The starting design was an antibody Fv modelled against a phosphopantetheine-binding protein from Kribbella flavida. All the structures here were computed rather than measured, so every effect on binding should be read as a prediction.

Target sequence: MEHLQQTWPDAFEETVRSLLPAYPAQQPLPPDASFRSVGLDSLGIMTLVMRLQQRFAVRFPPAVVAIANFETPAAAWRTVSAALDDNS

Starting design: VH: QVQLVQSGAEVKKPGSSVKVSCKAFGGTLSNYLVSWVRQAPGQGLEWMGRIEVSYDSTNYAQKFQGRVTLIADKSTNTAYMELSSLRSEDTAVYYCAGMDLTLLFGQEIIWGQGTMVTVSS VL: DIQMTQSPSSLSASVGDRVTITCRASQGIGVLVAWYQQKPEKAPKSLIYATSILGSGVPSRFSGSGSGTDFTLTISSLQPEDFATYYCQQQGNRGSTFGGGTKVEIK

Computed backbone of the complex, before any changes:
């Protein structure tokens, strides 16, 4: 690791990694790479959405629950972050 | 709505292979996840694997790893399951089951009618 | 692999009874569960997907619930056409498994 990246809270990192047990613990999650490149298919993304709702105590509106909004770690965090802001 | 129609029954000898087709009508398989499930006589349902058609990405049950191959052919709107090195315990009805991935939630699973594969000498 | 332990393996009930079928997952968090009805000599039929969402054309007497490791299918008022075998299925990133099935017999 040559530099730190500003990304997301540990709770988000832990939630994503819970679905990626074969992904090396020392390797950072690539913020802009598809979850498919780290082993998560569309059912895995559905599971991720459910776990994020539970962990962050949010409910995503149906219009928000689309593959594109959860396709990458950065996109998923933006979606969670927006839902937290709307809850005020 | 998409309907899934499977190929006809087959009788196979031990050691051979079988390839079961699953053709979609009334829509395209392009946005589908296709699962394959079998049921031996008098037994429950057993998941074999799935293919996500858009990405040509597969996930196989550990029990079938190395013997099962899942294929999707977008040009013919058909998914295939090939099972090799057949044994008598592979005698079962084989189902394809499709899930439309256009919407992440709100997708129900549509089942094919099943294909009986009998493995006997 | 996640195992799904379905119970009971069979039950008998009267028309109008409330019926509850359970599945327990061997690992807990974020499991997507589906429920299917299968009649003899027929393909399975989807009842519930994503744990609690009712399939198209499925009567409202069917409902699904659960979280963590414990999931239920409920038939609020059993009808004669509900005689069938019921299966749960977990679907997740590492694959899928079915429960062993529950045969529901009408008295």
């Amino acid at each position: 690791m040559e530099h730190l990246q500003q990304t997301w809270p540990d709770a988000f990192e832990e939630t994503v990694r819970s679905l990626l047990p074969a992904y090396p613990a020392q390797q950072p999650l690539p913020p802009d790479a598809s979850f498919r490149s780290v082993g998560l298919d569309s059912l895995g993304i559905m599971t991720l959405v459910m776990r994020l709702q539970q962990r962050f105590a949010v409910r995503f509106p149906p219009a928000v629950v689309a593959i594109a909004n959860f396709e990458t770690p950065a996109a998923a965090w933006r979606t969670v972050s927006a839902a937290l802001d709307d809850n005020s | 709505q998409v309907q899934l129609v499977q190929s006809g029954a087959e009788v196979k000898k031990p050691g051979s292979s079988v390839k079961v087709s699953c053709k979609a009508f009334g829509g395209t398989l392009s946005n589908y996840l296709v699962s394959w499930v079998r049921q031996a006589p008098g037994q429950g349902l057993e998941w074999m694997g799935r293919i996500e058609v858009s990405y040509d990405s597969t996930n196989y049950a550990q029990k079938f790893q190395g013997r099962v191959t899942l294929i999707a052919d977008k040009s013919t709107n058909t998914a295939y399951m090939e099972l090799s090195s057949l044994r008598s315990e592979d005698t079962a009805v084989y189902y394809c089951a499709g899930m439309d991935l256009t919407l992440l939630f709100g997708q129900e699973i549509i089942w094919g009618q099943g294909t009986m594969v009998t493995v006997s000498s | 692999d996640i195992q799904m332990t379905q119970s009971p393996s069979s039950l008998s009930a009267s028309v109008g009874d409330r019926v509850t079928i359970t599945c327990r997952a061997s690992q807990g968090i974020g499991v997507l569960v589906a429920w299917y009805q299968q009649k003899p000599e027929k393909a399975p039929k989807s009842l519930i997907y994503a744990t609690s969402i009712l399939g198209s054309g499925v009567p409202s007497r069917f409902s699904g619930s659960g979280s963590g490791t414990d999931f239920t299918l409920t038939i609020s008022s059993l009808q004669p056409e509900d005689f069938a075998t019921y299966y749960c299925q977990q679907q997740g990133n590492r694959g899928s498994t079915f429960g062993g099935g529950t045969k529901v017999e009408i008295k």

Residues are numbered sequentially along each chain, without an antibody numbering scheme.

The Fv surrounded target Leu43 with heavy-chain Leu33, Arg50 and Met99 and light-chain Gln91. Beside this cluster lay a polar patch, where heavy-chain Arg50 formed a salt bridge with target Asp41. Heavy-chain Glu52 paired with target Arg36 and hydrogen-bonded to Ser42, while heavy-chain Tyr55 rested against the same arginine.

In CDR-H3, heavy-chain Leu101 touched target Ser42, and heavy-chain Leu104 and Phe105 covered a hydrophobic target surface made of Met46, Val49, Met50, Val65 and Ile67. Light-chain Ile29 met target Arg51, light-chain Leu32 lay against both methionines, and light-chain Asn93 reached target Leu19, Leu40 and Gly44. This design was the first reference, meaning the best so far, on which each edit was made and against which it was judged.

## Step 1: Light-chain I53N

The light-chain edit I53N left predicted affinity about the same. Neither isoleucine nor asparagine at this CDR-L2 position kept a steady contact with the target, so the added polarity apparently had little to act on. Isoleucine was retained.

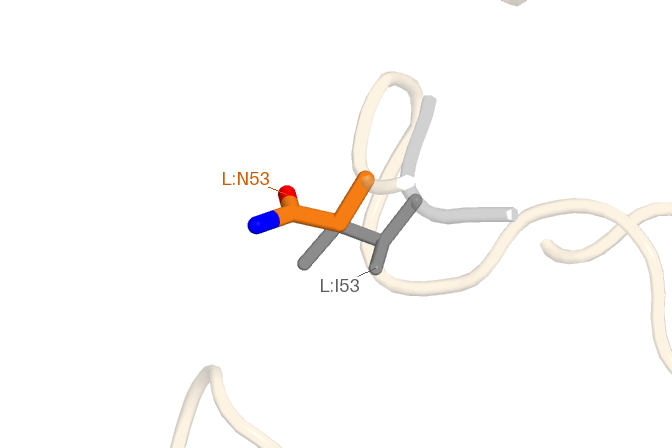
Light-chain I53N, with the old side chain gray and the new one orange; target residues, blue in the close-ups, are too distant to appear here. Only one of the repeated predictions is pictured each time, with dashes for its possible hydrogen bonds; a bond that most other predictions lack is treated as absent in the text.

## Step 2: Heavy-chain L104R

With heavy-chain L104R, the modelled interaction was essentially unchanged, and the reference stood. In CDR-H3, leucine had lain against target Met46, Val65 and Ile67, whereas arginine touched Pro62. Arginine has a long nonpolar stem beneath its charge, which may have replaced some of the lost packing.

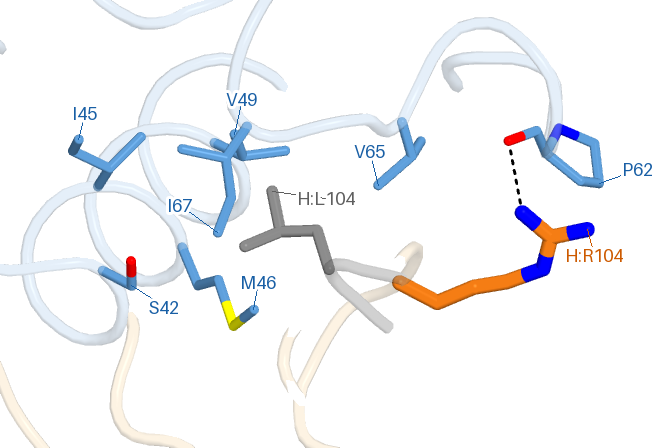
Heavy-chain L104R among target residues including Met46, Pro62, Val65 and Ile67.

## Step 3: Heavy-chain F105Y

Heavy-chain F105Y was expected neither to help nor to hurt, and was set aside. Phenylalanine had contacted target Met46, Val49, Met50 and Val65; tyrosine, with its added hydroxyl, kept only Val65. Light-chain Asn93 gained packing against target Leu19, but the contacts did not clearly explain why the thinner CDR-H3 coverage was tolerated.

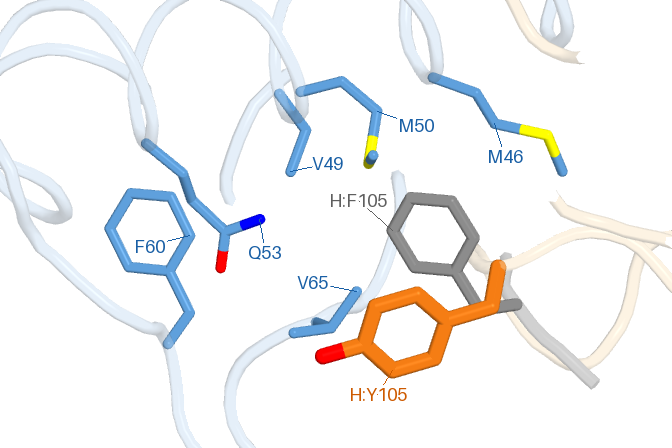
Heavy-chain F105Y near target residues including Met46, Val49, Met50 and Val65.

## Step 4: Light-chain R94N

Predicted affinity held level after light-chain R94N. This CDR-L3 arginine had only grazed target Pro21, and the shorter, neutral asparagine found no lasting partner. With no salt bridge to break, removing the charge probably cost little. The reference was unchanged.

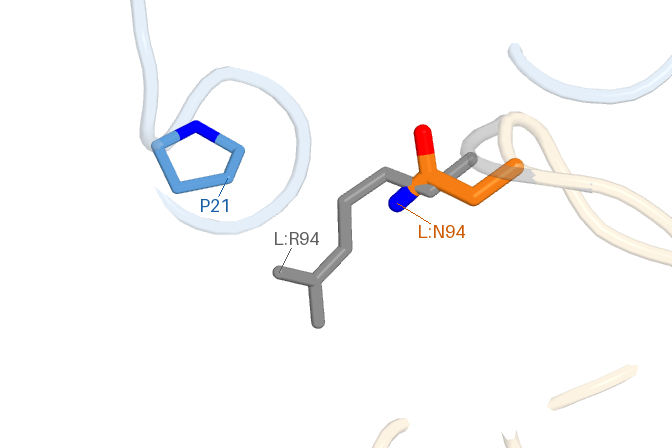
Light-chain R94N beside target Pro21.

## Step 5: Heavy-chain L101V

Heavy-chain L101V made the modelled interaction stronger and was carried forward in the new reference. Like leucine, valine sat against target Ser42, and elsewhere light-chain Asn93 gained packing with target Leu19. That contact had also appeared in step 3 without a net benefit, so it was an uncertain explanation. Valine is shorter and branches nearer the backbone, which may have suited this part of CDR-H3.

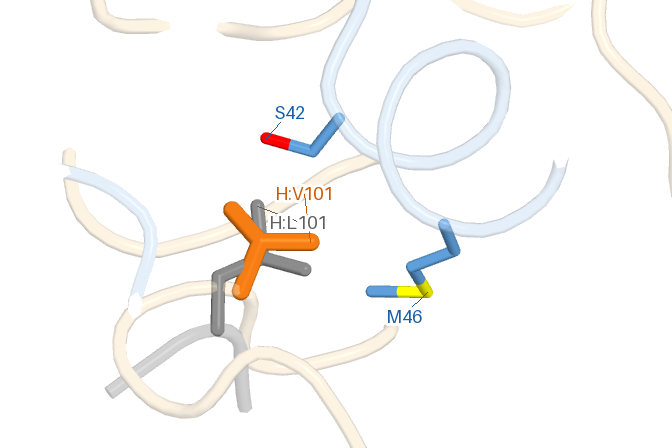
Heavy-chain L101V with target Ser42 and Met46.

## Step 6: Heavy-chain R50S

Predicted affinity was lower with heavy-chain R50S, so arginine stayed. From CDR-H2 it had both paired with target Asp41 and leaned on Leu43, and serine, apparently too short, did neither. Heavy-chain Glu52 also lost its packing on target Ser42 and its bond to that residue's backbone, and heavy-chain Phe105 left target Met46. New hydrogen bonds from light-chain Asn93 to the target backbone at Gly39 and Asp41 evidently did not compensate.

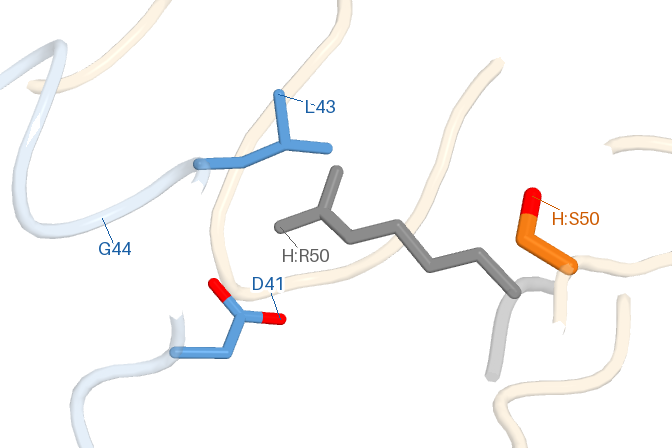
Heavy-chain R50S with target Asp41, Leu43 and Gly44.

## Step 7: Light-chain I29L

Light-chain I29L made no appreciable difference to the modelled interaction and was not kept. Isoleucine in CDR-L1 had rested on target Arg51, while its isomer leucine merely brushed Gln54. The packing against Arg51 therefore seemed to contribute little.

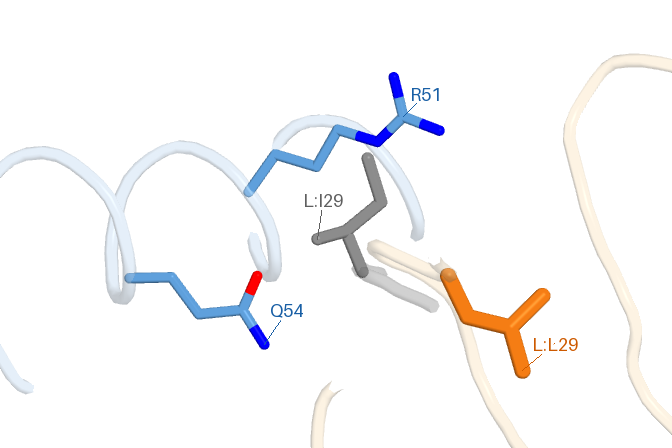
Light-chain I29L near target Arg51 and Gln54.

## Step 8: Heavy-chain L104F

After heavy-chain L104F, predicted affinity was much as before. Leucine had touched target Met46, Val65, Ala66 and Ile67; the larger ring gave up Ala66 and added Ile45 and Val49. This hydrophobic surface appeared to accommodate extra bulk without rewarding it, and the reference kept leucine.

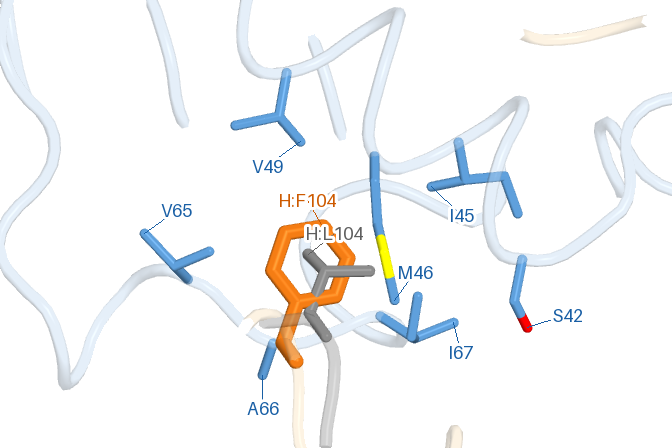
Heavy-chain L104F among target residues including Ile45, Met46, Val49, Val65 and Ile67.

## Step 9: Heavy-chain E52H

Heavy-chain E52H was expected to hurt severely and was dropped. Although it lay near the like charge of target Asp41, this CDR-H2 glutamate had formed a salt bridge with Arg36 and hydrogen bonds to both the side chain and backbone of Ser42. A mostly neutral histidine ring probably could not reproduce that network. The variant could not be placed reliably on the target, so its contacts were unknown.

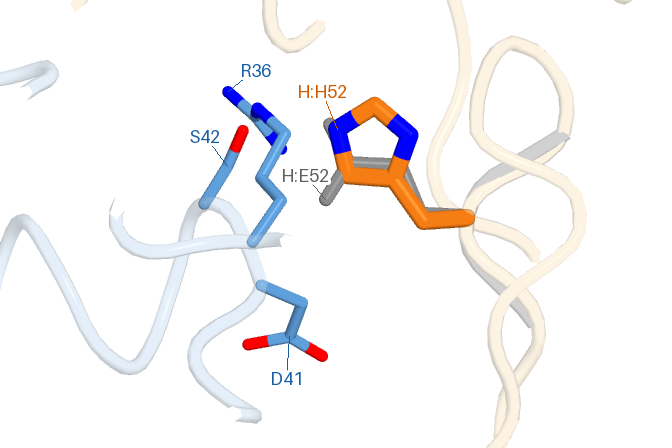
Heavy-chain E52H laid onto the reference pose, with target Arg36, Asp41 and Ser42.

## Step 10: Heavy-chain E52L

The modelled interaction became far weaker with heavy-chain E52L, and the reference stood. No trustworthy arrangement of the complex emerged. Leucine has neither a charge to offer target Arg36 nor side-chain hydrogen-bond acceptors for Ser42, which suggested that nonpolar bulk could not stand in for glutamate.

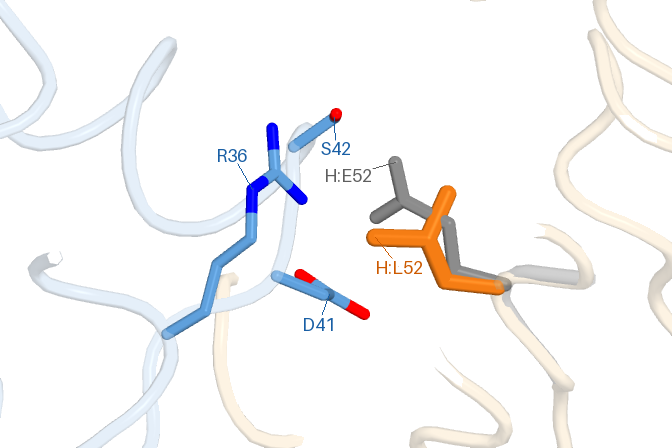
Heavy-chain E52L superimposed on the reference pose beside target Arg36, Asp41 and Ser42.

## Step 11: Heavy-chain R50Y

Heavy-chain R50Y gave about the same predicted affinity and was not adopted. Tyrosine replaced the salt bridge to target Asp41 with a hydrogen bond and preserved the packing against Leu43. Heavy-chain Val101 gained contact with target Met46, while light-chain Asn93 exchanged target Leu19 for Gly44. Set beside serine, this result implied that reaching Asp41 and Leu43 mattered more than carrying a positive charge.

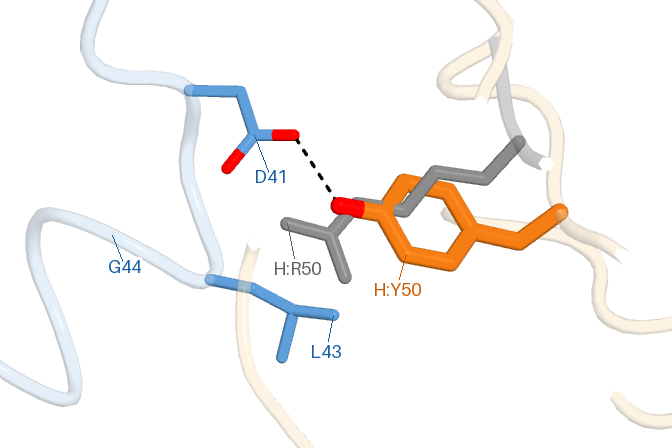
Heavy-chain R50Y beside target Asp41, Leu43 and Gly44.

## Step 12: Heavy-chain E52Q

Predicted affinity was far lower after heavy-chain E52Q, so glutamate remained. The variant had no dependable pose from which to read contacts. Glutamine nearly matches glutamate in shape and can still form hydrogen bonds, but it is neutral. The comparison pointed to the charged carboxylate, paired with target Arg36 and accepting bonds from Ser42, as the likely requirement.

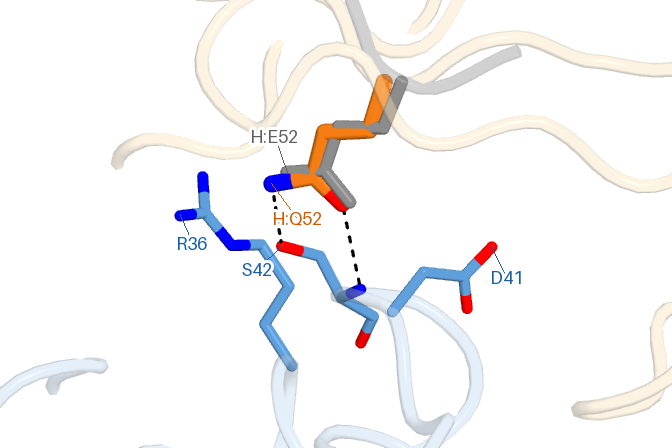
Heavy-chain E52Q overlaid on the reference pose, with target Arg36, Asp41 and Ser42.

## Step 13: Heavy-chain R50T

Heavy-chain R50T weakened the modelled interaction and was discarded. Threonine kept neither of arginine's contacts with target Asp41 and Leu43, and heavy-chain Glu52 again lost part of its hold on target Ser42. Heavy-chain Val101 gained target Met46, and light-chain Asn93 moved its hydrogen bond from the backbone of target Leu19 to that of Gly39. As with serine, a short side chain seemed to unsettle the neighbouring polar network.

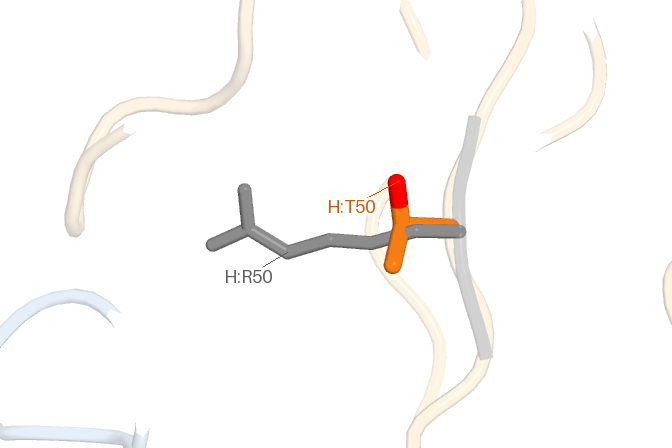
Heavy-chain R50T, with the old binder laid onto the new pose and no target residue near enough to draw.

## Step 14: Heavy-chain R50E

The edit R50E in the heavy chain was expected to hurt, and the reference kept arginine. Glutamate put a negative charge near target Asp41, presumably turning attraction into repulsion, and the Leu43 contact disappeared. Among other shifts, heavy-chain Glu52 stopped packing against target Ser42. Gains such as heavy-chain Leu104 reaching target Phe70 were apparently insufficient.

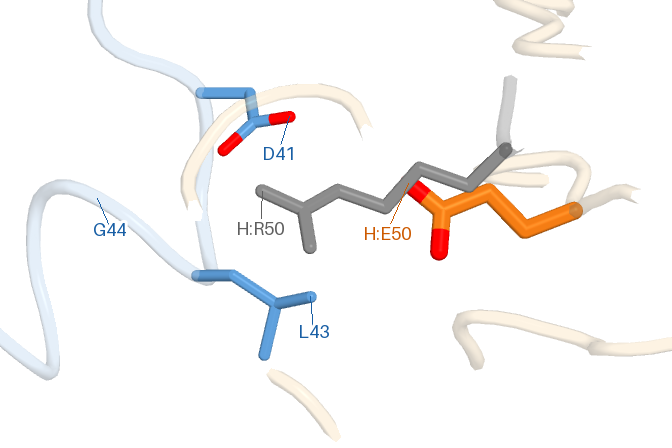
Heavy-chain R50E near target Asp41, Leu43 and Gly44.

## Step 15: Heavy-chain Q107S

Predicted affinity was higher with heavy-chain Q107S, which joined L101V in the reference. Neither glutamine nor serine steadily touched the target, but other CDR-H3 contacts changed. Heavy-chain Val101 gained target Met46 as heavy-chain Leu104 and Phe105 released it, and Leu104 also traded target Ile67 for Val49 and Phe60. The smaller residue may have acted indirectly, letting the loop settle differently on the hydrophobic surface.

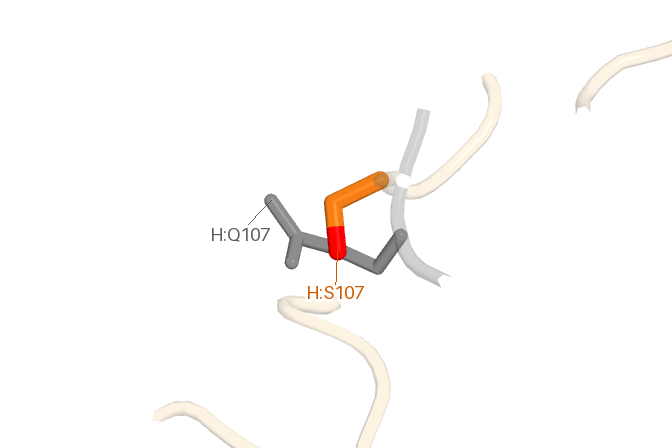
Heavy-chain Q107S, with no target residue close enough to show.

## Step 16: Heavy-chain Y55W

The modelled interaction stayed about as strong with heavy-chain Y55W, and tyrosine was retained. Both rings lay against target Arg36 from CDR-H2. Aromatic faces pack well against arginine, and tyrosine probably already supplied as much surface as this contact could use.

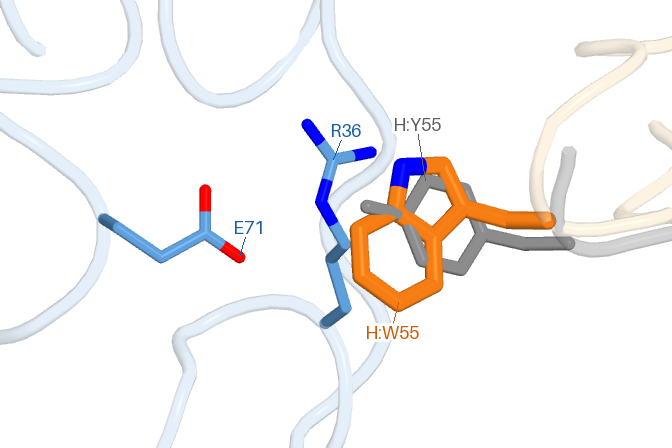
Heavy-chain Y55W with target Arg36 and Glu71.

## Step 17: Heavy-chain F105Y

Heavy-chain F105Y, now made on the updated reference, again left predicted affinity about level and was not kept. Phenylalanine had contacted target Val49, Met50 and Pro62. Tyrosine exchanged Val49 for Gln53 and hydrogen-bonded to both Gln53 and the Phe60 backbone, while light-chain Asn93 lost target Gly44. Polar groups must give up water to bond with each other, which may explain why the new bonds brought no net gain.

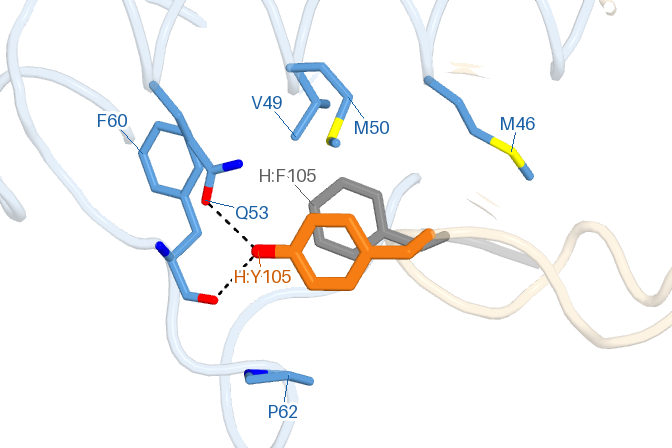
Heavy-chain F105Y among target residues including Met50, Gln53, Phe60 and Pro62.

## Step 18: Heavy-chain L29F

With heavy-chain L29F, the modelled interaction grew stronger, and the edit entered the reference. This CDR-H1 position had no steady target contact before or after. In CDR-H3, however, heavy-chain Thr102 and Leu104 gained backbone-to-backbone hydrogen bonds with target Ile67 and Val65, respectively, and heavy-chain Leu103 met target Ala63. The larger ring may have altered packing within the antibody and so repositioned that loop.

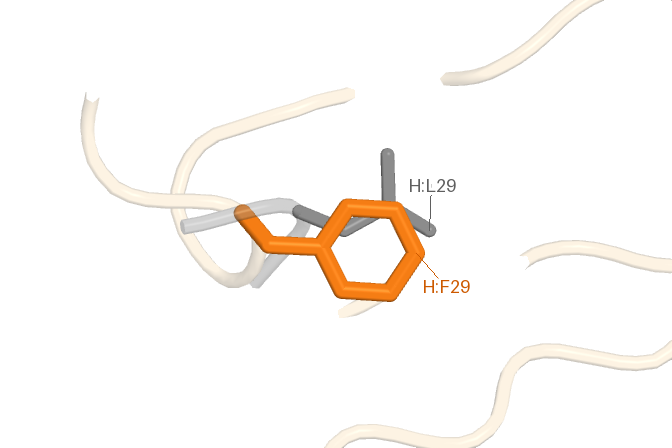
Heavy-chain L29F, with no target residue near enough to appear.

## The resulting design

The best design overall carried heavy-chain L101V, Q107S and L29F. Its predicted affinity was far higher than that of the start, and its interface was modelled with confidence.

Final design: VH: QVQLVQSGAEVKKPGSSVKVSCKAFGGTFSNYLVSWVRQAPGQGLEWMGRIEVSYDSTNYAQKFQGRVTLIADKSTNTAYMELSSLRSEDTAVYYCAGMDVTLLFGSEIIWGQGTMVTVSS VL: DIQMTQSPSSLSASVGDRVTITCRASQGIGVLVAWYQQKPEKAPKSLIYATSILGSGVPSRFSGSGSGTDFTLTISSLQPEDFATYYCQQQGNRGSTFGGGTKVEIK

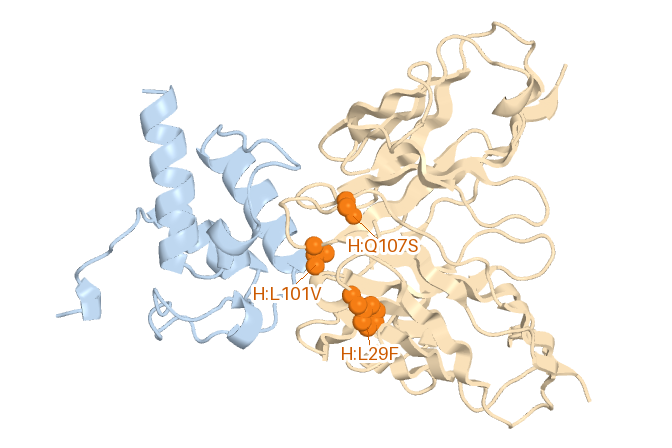
The whole final complex, with the target pale blue, the binder pale orange and the side chains that differ from the start as orange spheres.

The predictions most clearly favored glutamate at heavy-chain 52, facing target Arg36 and Ser42. At heavy-chain 50 they favored a side chain long enough to bond with target Asp41 and cover Leu43, as arginine and tyrosine both did. Either aromatic residue tried at heavy-chain 55 served against target Arg36.

Across the hydrophobic surface, heavy-chain Leu104 and Phe105 supplied packing, and the larger or more polar replacements tried offered no predicted advantage. The computed gains came from a compact valine at heavy-chain 101 and from two residues without steady target contacts, heavy-chain Ser107 and Phe29, which probably helped to seat CDR-H3. The predictions favored keeping these while avoiding short or acidic residues at heavy-chain 50 and, above all, any loss of the carboxylate at heavy-chain 52.